# Reshaping an antibody interface against a peroxiredoxin

The antibody Fv in this example covered a largely acidic surface of a Bacteroidota peroxiredoxin. At its center lay a helix bearing several glutamates and a phenylalanine, bordered by loops carrying aspartates and by scattered lysines.

Target sequence: MAKLTIGLSSGSIDKLTGAGVMMTGAAADDYEIEVYVLLTAARAFIKGNETLTDSVVEYPAHREYMIDKLNELNTPSWYEFFEQAKEFTDVKIYICSLAGKLWGGEKKEDFVDIVDGLCGIGQYLDAANEADLHINI

Starting antibody: VH: QVQLVQSGAEVKKPGSSVKVSCKASGYTSRLNYIHWVRQAPGQGLEWIGVIDLNEGLAAYNQKFKGRATITADKSTSTAYMELSSLRSEDTAVYYCARRKRVGGQYVYYFAVWGQGTLVTVSS VL: QIQLTQSPSSLSASVGDRVTITCSASSSLDYIYWYQQKPGKAPKAWIYKTKNLLSGVPSRFSGSGSGTDYTLTISSLQPEDFATYYCQQNETPPRTFGGGTKVEIK

The two are predicted to dock like this:
Amino acid sequence: MAKLTIGLSSGSIDKLTGAGVMMTGAAADDYEIEVYVLLTAARAFIKGNETLTDSVVEYPAHREYMIDKLNELNTPSWYEFFEQAKEFTDVKIYICSLAGKLWGGEKKEDFVDIVDGLCGIGQYLDAANEADLHINI
Amino acid sequence: QVQLVQSGAEVKKPGSSVKVSCKASGYTSRLNYIHWVRQAPGQGLEWIGVIDLNEGLAAYNQKFKGRATITADKSTSTAYMELSSLRSEDTAVYYCARRKRVGGQYVYYFAVWGQGTLVTVSS
Amino acid sequence: QIQLTQSPSSLSASVGDRVTITCSASSSLDYIYWYQQKPGKAPKAWIYKTKNLLSGVPSRFSGSGSGTDYTLTISSLQPEDFATYYCQQNETPPRTFGGGTKVEIK
């Protein structure tokens, strides 16, 4: 099986939704996936924060428009996309320890259920070097 | 309120194929998955694969890749599992199953099961 | 794939007995899931996330364990508890079940 490694640098819903779409496509193409949640992205993975819609990076004035449009199109949330990827392929999601601590998460149990563990940056770099495809978003 | 209704029992010869259907009814969410699990007589349970009824994306246990084909008809909310090149070892009850959300949480156990479809492979 | 080994494969017990069923995983898991199955019926989800009883499951059932070793315990066996019990992991595809433990009347 090919391996996709994703570095997540943003916790905004436009970026996370894009990552979710990529993961779904990779699952359809028989990839195993490792996701590394870095710095500001970790905020979205704190338990309870998966429902926040307070941030959009691209076109911030259009946040409400984008949310309304995604609902109109019946598009899964970014969290639902990540759950879907875990149903269809082997997905491991790791929180960088510094990133987690920035937002008050120190143990795996502080994060949403899809999180598989914590990691140091060395683990991410090793995974990226060994991946068949690596994407930072 | 969610129900899974499967097609009836089948008797097949070795080398042929079988196609089992599973119709989902009741409340459905944006994430709409059907899993397939089989159980040979007197044996344990074996996961075959999963399909998204909305998008048609399927994933398989590697053991069945190349022989199993899981498809969906979105208009009828029906999943199909076809197993080709049948052998006597494929004699089993074939179940469809799904998860659900409880209190907004996606559960990782099979909460709803179809009634099962007995497939008998014999000469 | 992650193998789940259940022990014993079958057991005979009397009403009122304490029964313990084990499930060993080939790799460490965060959680295990238990199903009860009666002859001719589909399995029923019984215990989720190792220790949480599903609705309608009697309090005489309990689950425990971590890592590679998990147990299901029935504190005082009742006539309706004679069934086959399966453990299941849902962390790594393919999803795998234990081989089952059949609990029979002595």
């Amino acid at each position: 099986m090919a391996k996709l490694t994703i570095g997540l640098s943003s916790g905004s819903i436009d970026k996370l939704t894009g990552a979710g779409v990529m993961m779904t496509g990779a699952a359809a193409d028989d990839y195993e996936i490792e996701v590394y949640v870095l710095l500001t992205a970790a905020r979205a993975f704190i338990k309870g924060n998966e429902t926040l819609t307070d941030s959009v990076v691209e076109y911030p004035a259009h946040r409400e428009y984008m949310i309304d449009k995604l609902n109109e199109l019946n598009t899964p949330s970014w969290y639902e996309f990540f759950e879907q990827a875990k149903e269809f392929t082997d997905v491991k999601i790791y929180i960088c320890s510094l990133a987690g601590k920035l937002w008050g998460g120190e143990k795996k149990e502080d994060f949403v259920d899809i999180v598989d563990g914590l990691c140091g940056i060395g683990q991410y770099l090793d995974a990226a070097n060994e991946a068949d495809l690596h994407i930072n978003i | 309120q969610v129900q899974l209704v499967q097609s009836g029992a089948e008797v097949k010869k070795p080398g042929s194929s079988v196609k089992v259907s599973c119709k989902a009814s009741g409340y459905t969410s944006r994430l709409n998955y059907i899993h397939w699990v089989r159980q040979a007589p007197g044996q344990g349970l074996e996961w075959i694969g999963v399909i998204d009824l909305n998008e048609g994306l399927a994933a398989y246990n590697q053991k069945f890749k190349g022989r199993a084909t899981i498809t969906a008809d979105k208009s009828t909310s029906t999943a199909y599992m076809e197993l080709s090149s049948l052998r006597s070892e494929d004699t089993a009850v074939y179940y469809c199953a799904r998860r659900k959300r409880v209190g907004g949480q996606y559960v990782y156990y099979f909460a709803v099961w179809g009634q099962g479809t007995l497939v008998t492979v014999s000469s | 794939q992650i193998q789940l080994t259940q022990s014993p494969s079958s057991l005979s017990a009397s009403v009122g007995d304490r029964v313990t069923i084990t499930c060993s995983a080939s790799s460490s898991l965060d959680y295990i899931y238990w199903y009860q199955q009666k002859p001719g019926k589909a399995p029923k989800a019984w215990i989720y996330k190792t220790k949480n009883l599903l609705s309608g499951v009697p309090s005489r059932f309990s689950g425990s364990g971590s890592g590679t070793d998990y147990t299901l315990t029935i504190s005082s066996l009742q006539p309706e508890d004679f069934a086959t019990y399966y453990c299941q992991q849902n962390e790594t595809p393919p999803r795998t079940f234990g081989g089952g433990t059949k609990v029979e009347i002595k």

All structures and outcomes here were computed predictions, untested by experiment. Residues are numbered sequentially along each chain, without an antibody numbering scheme.

In the starting model, the heavy-chain loops lay across target E80, E83, Q84, E87 and F88. The light chain also reached E87, along with target K86, D90, K92, K108 and D113. Each variant was built from and compared with the parent, meaning the best design at that point.

## Heavy-chain R30K

Predicted affinity for the heavy-chain R30K variant fell sharply. In the parent, this CDR-H1 arginine formed a salt bridge with target E80. Lysine kept the positive charge, although with a shorter reach and fewer hydrogen-bond donors. The variant could not be placed reliably on the target, so the cause remained unclear, and the parent was retained.

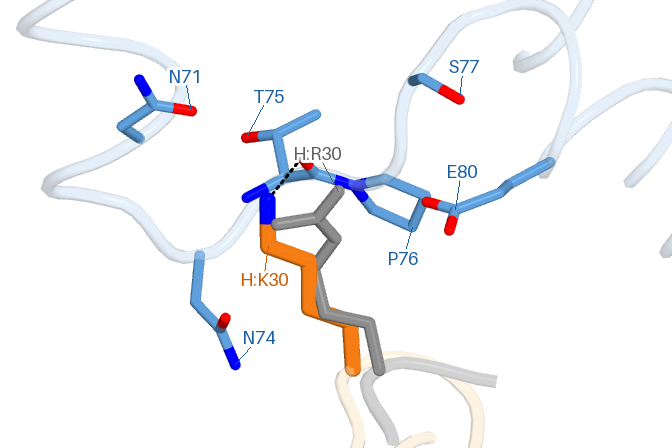
Heavy-chain R30K near target T75, P76 and E80, with the old side chain in gray, the new one in orange and target residues in blue. In every panel, a dashed line is a polar contact in that particular model; the discussion ignores those that don't recur across predictions.

## Heavy-chain Y108R

Heavy-chain Y108R greatly underperformed the parent in predicted binding. The CDR-H3 tyrosine had only grazed target E83 and I114. Arginine might seem suited to such acidic surroundings, but no dependable binding mode emerged. The tyrosine's slight contacts did not explain so large a loss, and the replacement was dropped.

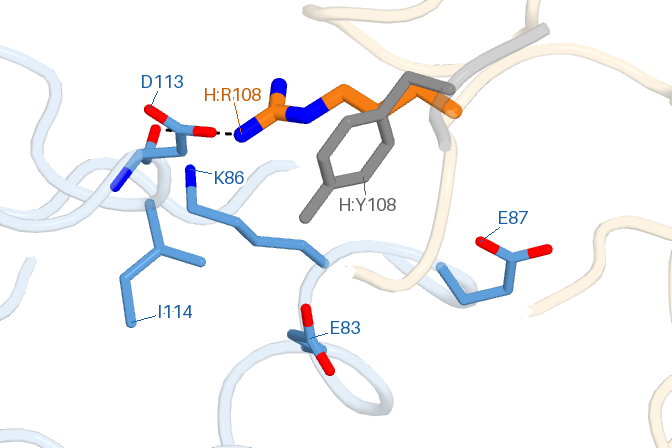
Heavy-chain Y108R beside target E83, K86, E87, D113 and I114.

## Light-chain E91D

Put simply, light-chain E91D was predicted to make the antibody hold the target far less tightly. This CDR-L3 glutamate had used its backbone to hydrogen-bond with target K92. Aspartate offered the same backbone and charge, so that contact did not account for the result. The variant's position on the target was uncertain, and glutamate stayed.

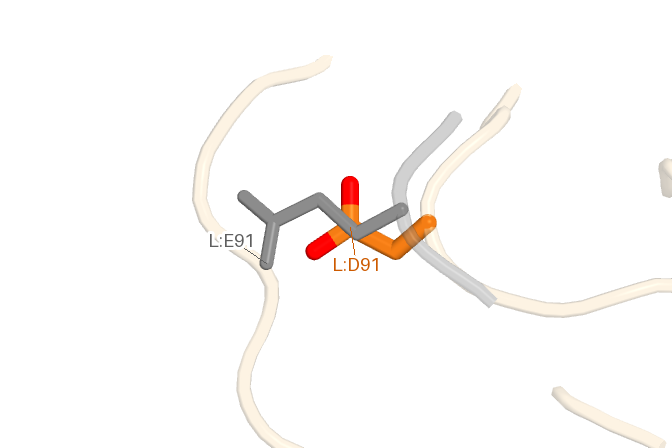
Light-chain E91D, with no target residue near enough to be drawn.

## Heavy-chain R30K/Y106L with light-chain D30N

Predicted affinity for the variant combining heavy-chain R30K/Y106L with light-chain D30N went up. Heavy-chain K30 preserved the salt bridge to target E80, packed against P76 and hydrogen-bonded to the T75 backbone. In CDR-H3, L106 gave up the tyrosine's contacts with target E87 but still lay against E83, now adding a hydrogen bond from its own backbone. Neighboring heavy-chain Q105 gained contacts with target Y79 and the D113 backbone.

In CDR-L1, the neutral N30 stayed against target K108, trading the salt bridge for a hydrogen bond to the target D116 backbone. Light-chain R95 lost its bond to the target K86 backbone. Because R30K alone had been damaging, its effect apparently depended on its companions, and no single replacement could be credited. All three entered the new parent.

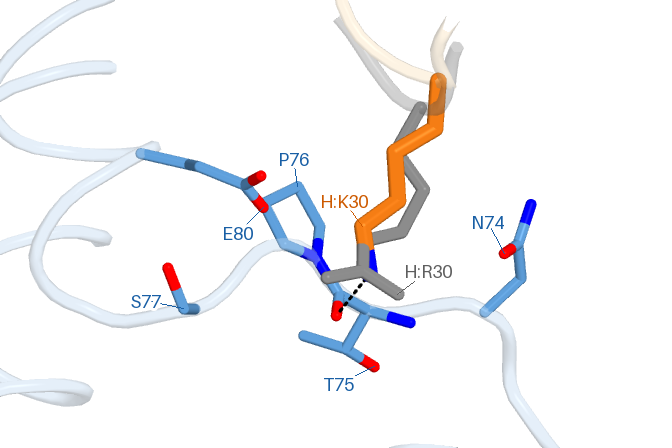
Heavy-chain R30K beside target N74, T75, P76, S77 and E80.

## Light-chain K49N

Light-chain K49N fell far behind the parent in modelled binding. The CDR-L2 lysine had formed a salt bridge with target D113, despite lying near the like-charged target K47. The asparagine variant gave no trustworthy complex, but the result suggested that the attraction had outweighed the repulsion. Lysine was kept.

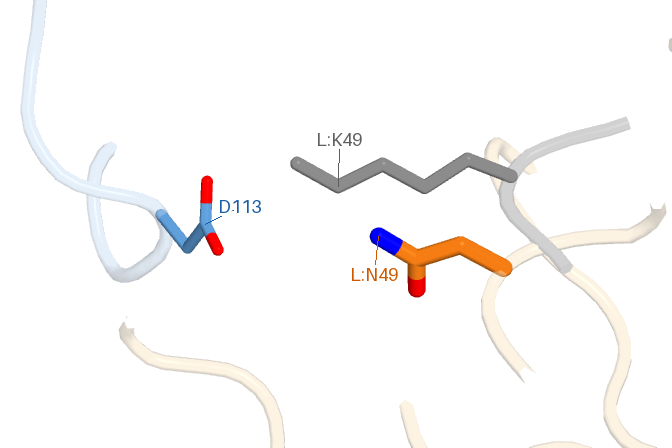
Light-chain K49N beside target D113.

## Heavy-chain A58T

Heavy-chain A58T was predicted to make the antibody stick more tightly. Alanine and threonine at this CDR-H2 position both merely brushed target F88. A salt bridge between heavy-chain framework K65 and target D30, seen in the starting model, reappeared. The branched threonine may have adjusted the local backbone, although its own contacts did not explain the gain. A58T was carried forward.

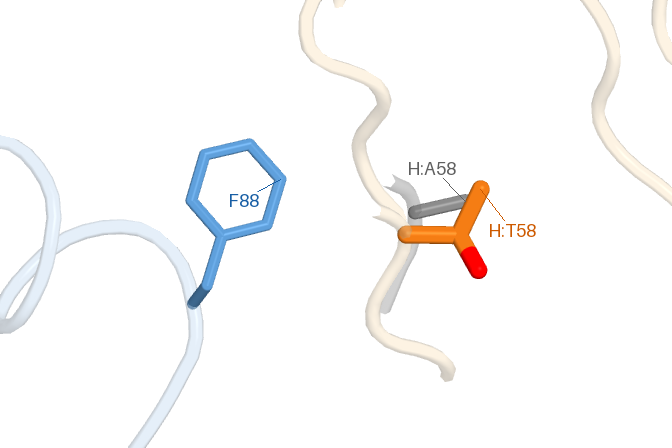
Heavy-chain A58T near target F88.

## Heavy-chain Y33K/Q105R

Computed affinity for the heavy-chain Y33K/Q105R variant dropped steeply. Y33 in CDR-H1 had rested against target Q84, E87 and F88, while Q105 in CDR-H3 had contacted target Y79, V112 and D113. Added positive charge plausibly could not substitute for an aromatic face and fitted hydrogen bonds. With no reliable placement and neither replacement tested alone, the blame could not be divided. Both were discarded.

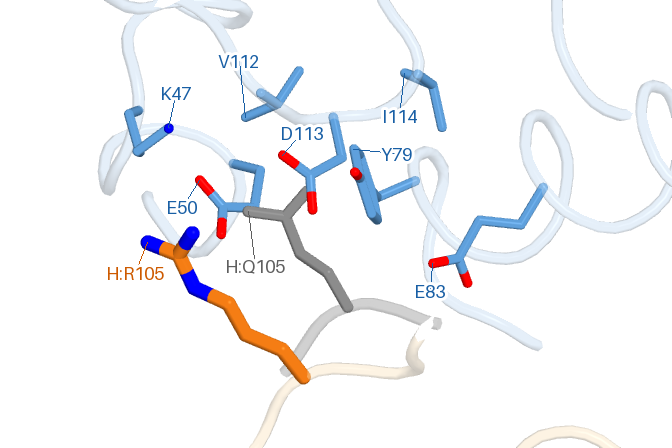
Heavy-chain Q105R, laid onto the parent's pose, near target E50, Y79, V112 and D113.

## Heavy-chain L31I/G103R

Against the parent, heavy-chain L31I/G103R performed much worse in predicted binding. L31 in CDR-H1 had packed against target E80, and G103 in CDR-H3 had scarcely reached target E50. Isoleucine branches closer to the backbone, and arginine lacks glycine's backbone freedom, so either might have distorted its loop. The modelled complex was too uncertain to tell, and the parent stood.

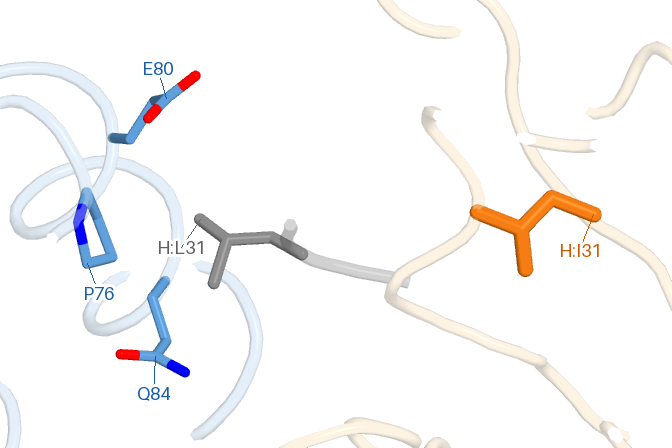
Heavy-chain L31I, laid onto the parent's pose, near target P76, E80 and Q84.

## Heavy-chain L57M with light-chain P93L

In plain terms, heavy-chain L57M with light-chain P93L tightened the predicted grip. The flexible methionine in CDR-H2 kept leucine's nonpolar contacts with target A28 and F88. In CDR-L3, proline had rested on target D90, whereas leucine packed against T89 and made a backbone hydrogen bond to D90. Replacing proline frees a backbone NH, which may have allowed that bond.

Elsewhere, heavy-chain Q105 gained a hydrogen bond to target E50 while leaving V112, and light-chain R95 regained the target K86 backbone. Hydrogen bonds from heavy-chain Y108 to target D113 and from light-chain T92 to target K92 disappeared. Both replacements passed into the parent, their separate contributions unknown.

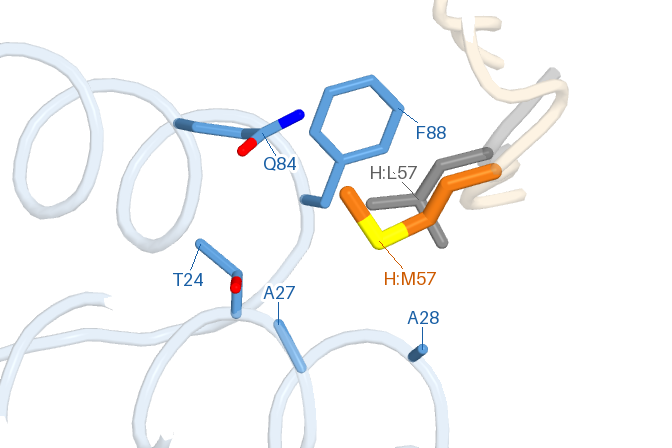
Heavy-chain L57M among target T24, A27, A28, Q84 and F88.

## Heavy-chain L106Y with light-chain K49D

Predicted affinity for the variant pairing heavy-chain L106Y with light-chain K49D went down. The restored tyrosine again hydrogen-bonded to target E87, and heavy-chain R101 gained a salt bridge to target E80. However, heavy-chain Q105 lost target Y79, and light-chain E91 lost target K92. Light-chain D49 also faced target D113 with a like charge where a salt bridge had been. This agreed with K49N in suggesting that the lysine mattered, although the tyrosine may have contributed. Neither replacement was kept.

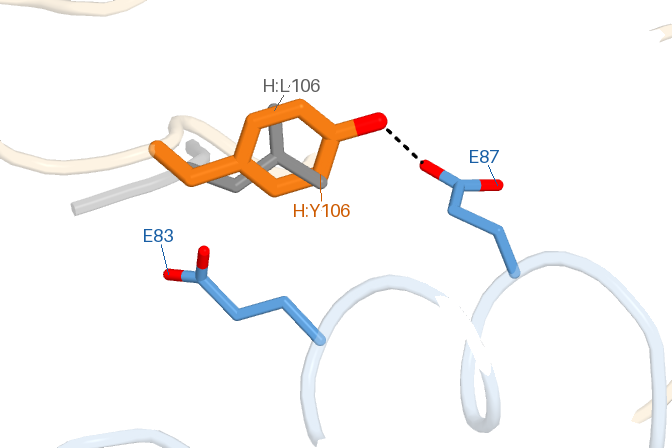
Heavy-chain L106Y beside target E83 and E87.

## Heavy-chain D52K/R99T/Q105I

Heavy-chain D52K/R99T/Q105I trailed the parent by a wide margin in computed binding. K52 in CDR-H2 still hydrogen-bonded to target Q84 and lay against F88. In CDR-H3, however, the short T99 lost arginine's salt bridge to target E87, and the nonpolar I105 could not reproduce glutamine's hydrogen bonds to target E50 and Y79. Light-chain hydrogen bonds to target K108 and D116 also vanished. These polar losses offered a likely explanation, and the set was rejected.

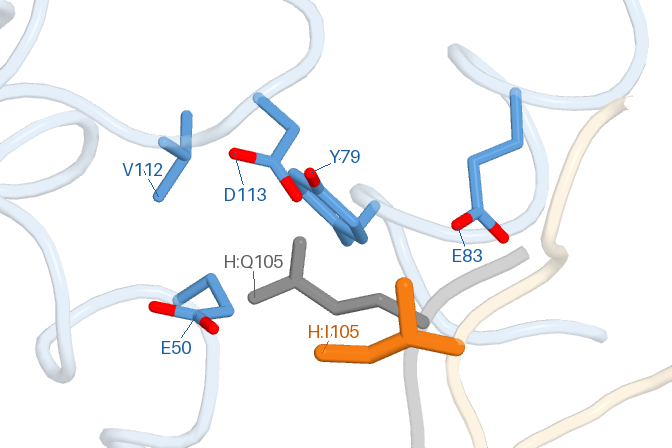
Heavy-chain Q105I near target E50, Y79 and E83.

## Heavy-chain R99G/V107L/Y108R

Put simply, heavy-chain R99G/V107L/Y108R loosened the predicted hold. Within CDR-H3, G99 made no lasting target contact and L107 only skimmed target D113. R108 left D113 and took up a salt bridge to target E87, also bonding to the K86 backbone close to that lysine's positive charge. Light-chain R95 lost its bonds to the target K86 and E87 backbones. The relocated arginine thus seemed an incomplete substitute for heavy-chain R99, and the parent remained.

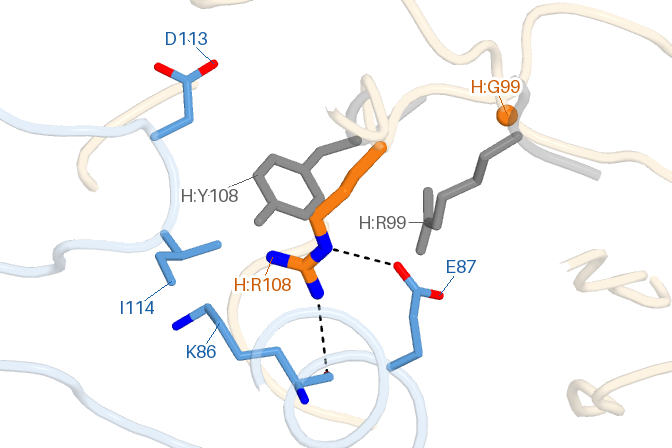
Heavy-chain Y108R and R99G near target K86, E87, D113 and I114.

## Heavy-chain Y108R in the later parent

Predicted affinity for the heavy-chain Y108R variant stayed about the same. Tyrosine had packed against target D113, whereas arginine, with heavy-chain R99 still present, made only glancing contact with target K86, E87 and I114. The same replacement had been very damaging in the starting antibody, so its effect evidently depended on the surrounding sequence. Tyrosine was retained.

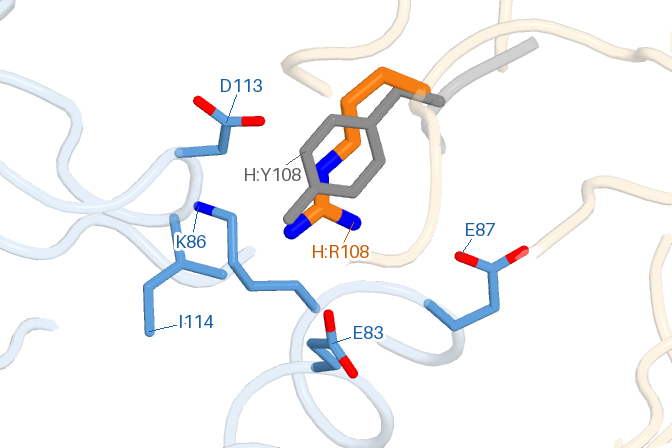
Heavy-chain Y108R near target K86, E87, D113 and I114.

## Light-chain T92K

Light-chain T92K roughly matched the parent in predicted binding. The CDR-L3 threonine had lightly touched target D90 and K92. Lysine brushed D90 without forming a salt bridge, and light-chain E91 lost its backbone bond to target K92. A nearby opposite charge brought no clear benefit, and the replacement was not adopted.

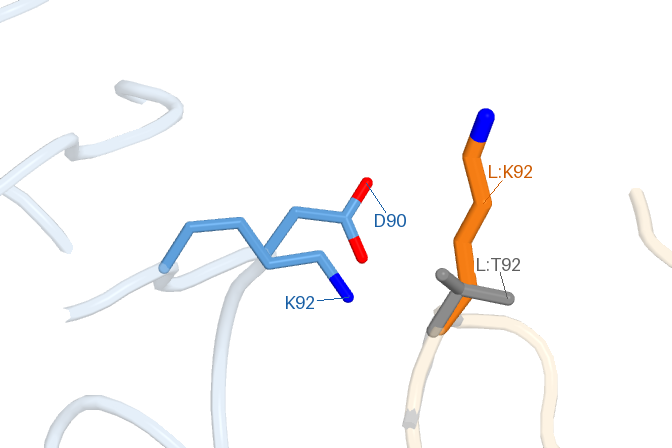
Light-chain T92K beside target D90 and K92.

## The final design

The best design carried heavy-chain R30K/L57M/A58T/Y106L and light-chain D30N/P93L. Its predicted binding was far better than that of the starting antibody, and its interface was modelled with confidence.

Final antibody: VH: QVQLVQSGAEVKKPGSSVKVSCKASGYTSKLNYIHWVRQAPGQGLEWIGVIDLNEGMTAYNQKFKGRATITADKSTSTAYMELSSLRSEDTAVYYCARRKRVGGQLVYYFAVWGQGTLVTVSS VL: QIQLTQSPSSLSASVGDRVTITCSASSSLNYIYWYQQKPGKAPKAWIYKTKNLLSGVPSRFSGSGSGTDYTLTISSLQPEDFATYYCQQNETLPRTFGGGTKVEIK

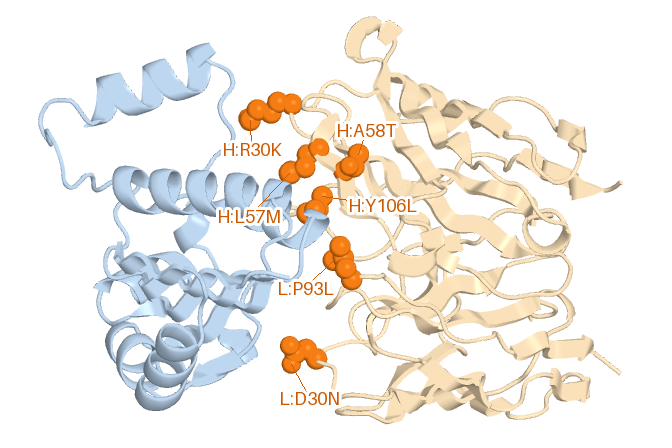
The whole final complex, with the target in pale blue, the antibody in pale orange and side chains that differ from the start as orange spheres.

## What this target wanted from a binder

The predictions favored positive side chains placed to pair with particular acids: heavy-chain K30, K65, R99 and R101 with target E80, D30, E87 and E83, respectively, and light-chain K49 with target D113. Target E87 was also held by heavy-chain H35 and light-chain R95. Around target F88, the favored design offered aromatic or nonpolar side chains at heavy-chain positions 33, 50, 57 and 59. Several of these positions were never varied, so their roles rested on modelled contacts alone.

At the edges, the predictions favored neutral hydrogen-bonding groups at heavy-chain 105 and light-chain 30, and leucines at heavy-chain 106 and light-chain 93, all assessed only in combinations. Threonine at heavy-chain 58 helped on its own.

They disfavored removing light-chain K49, shortening light-chain E91, and the combinations that replaced heavy-chain Y33, R99, Q105 or the L31/G103 pair. Although the surface was acidic, extra positive charge alone did not improve predicted binding, and even conservative replacements had to be judged in the sequence that carried them.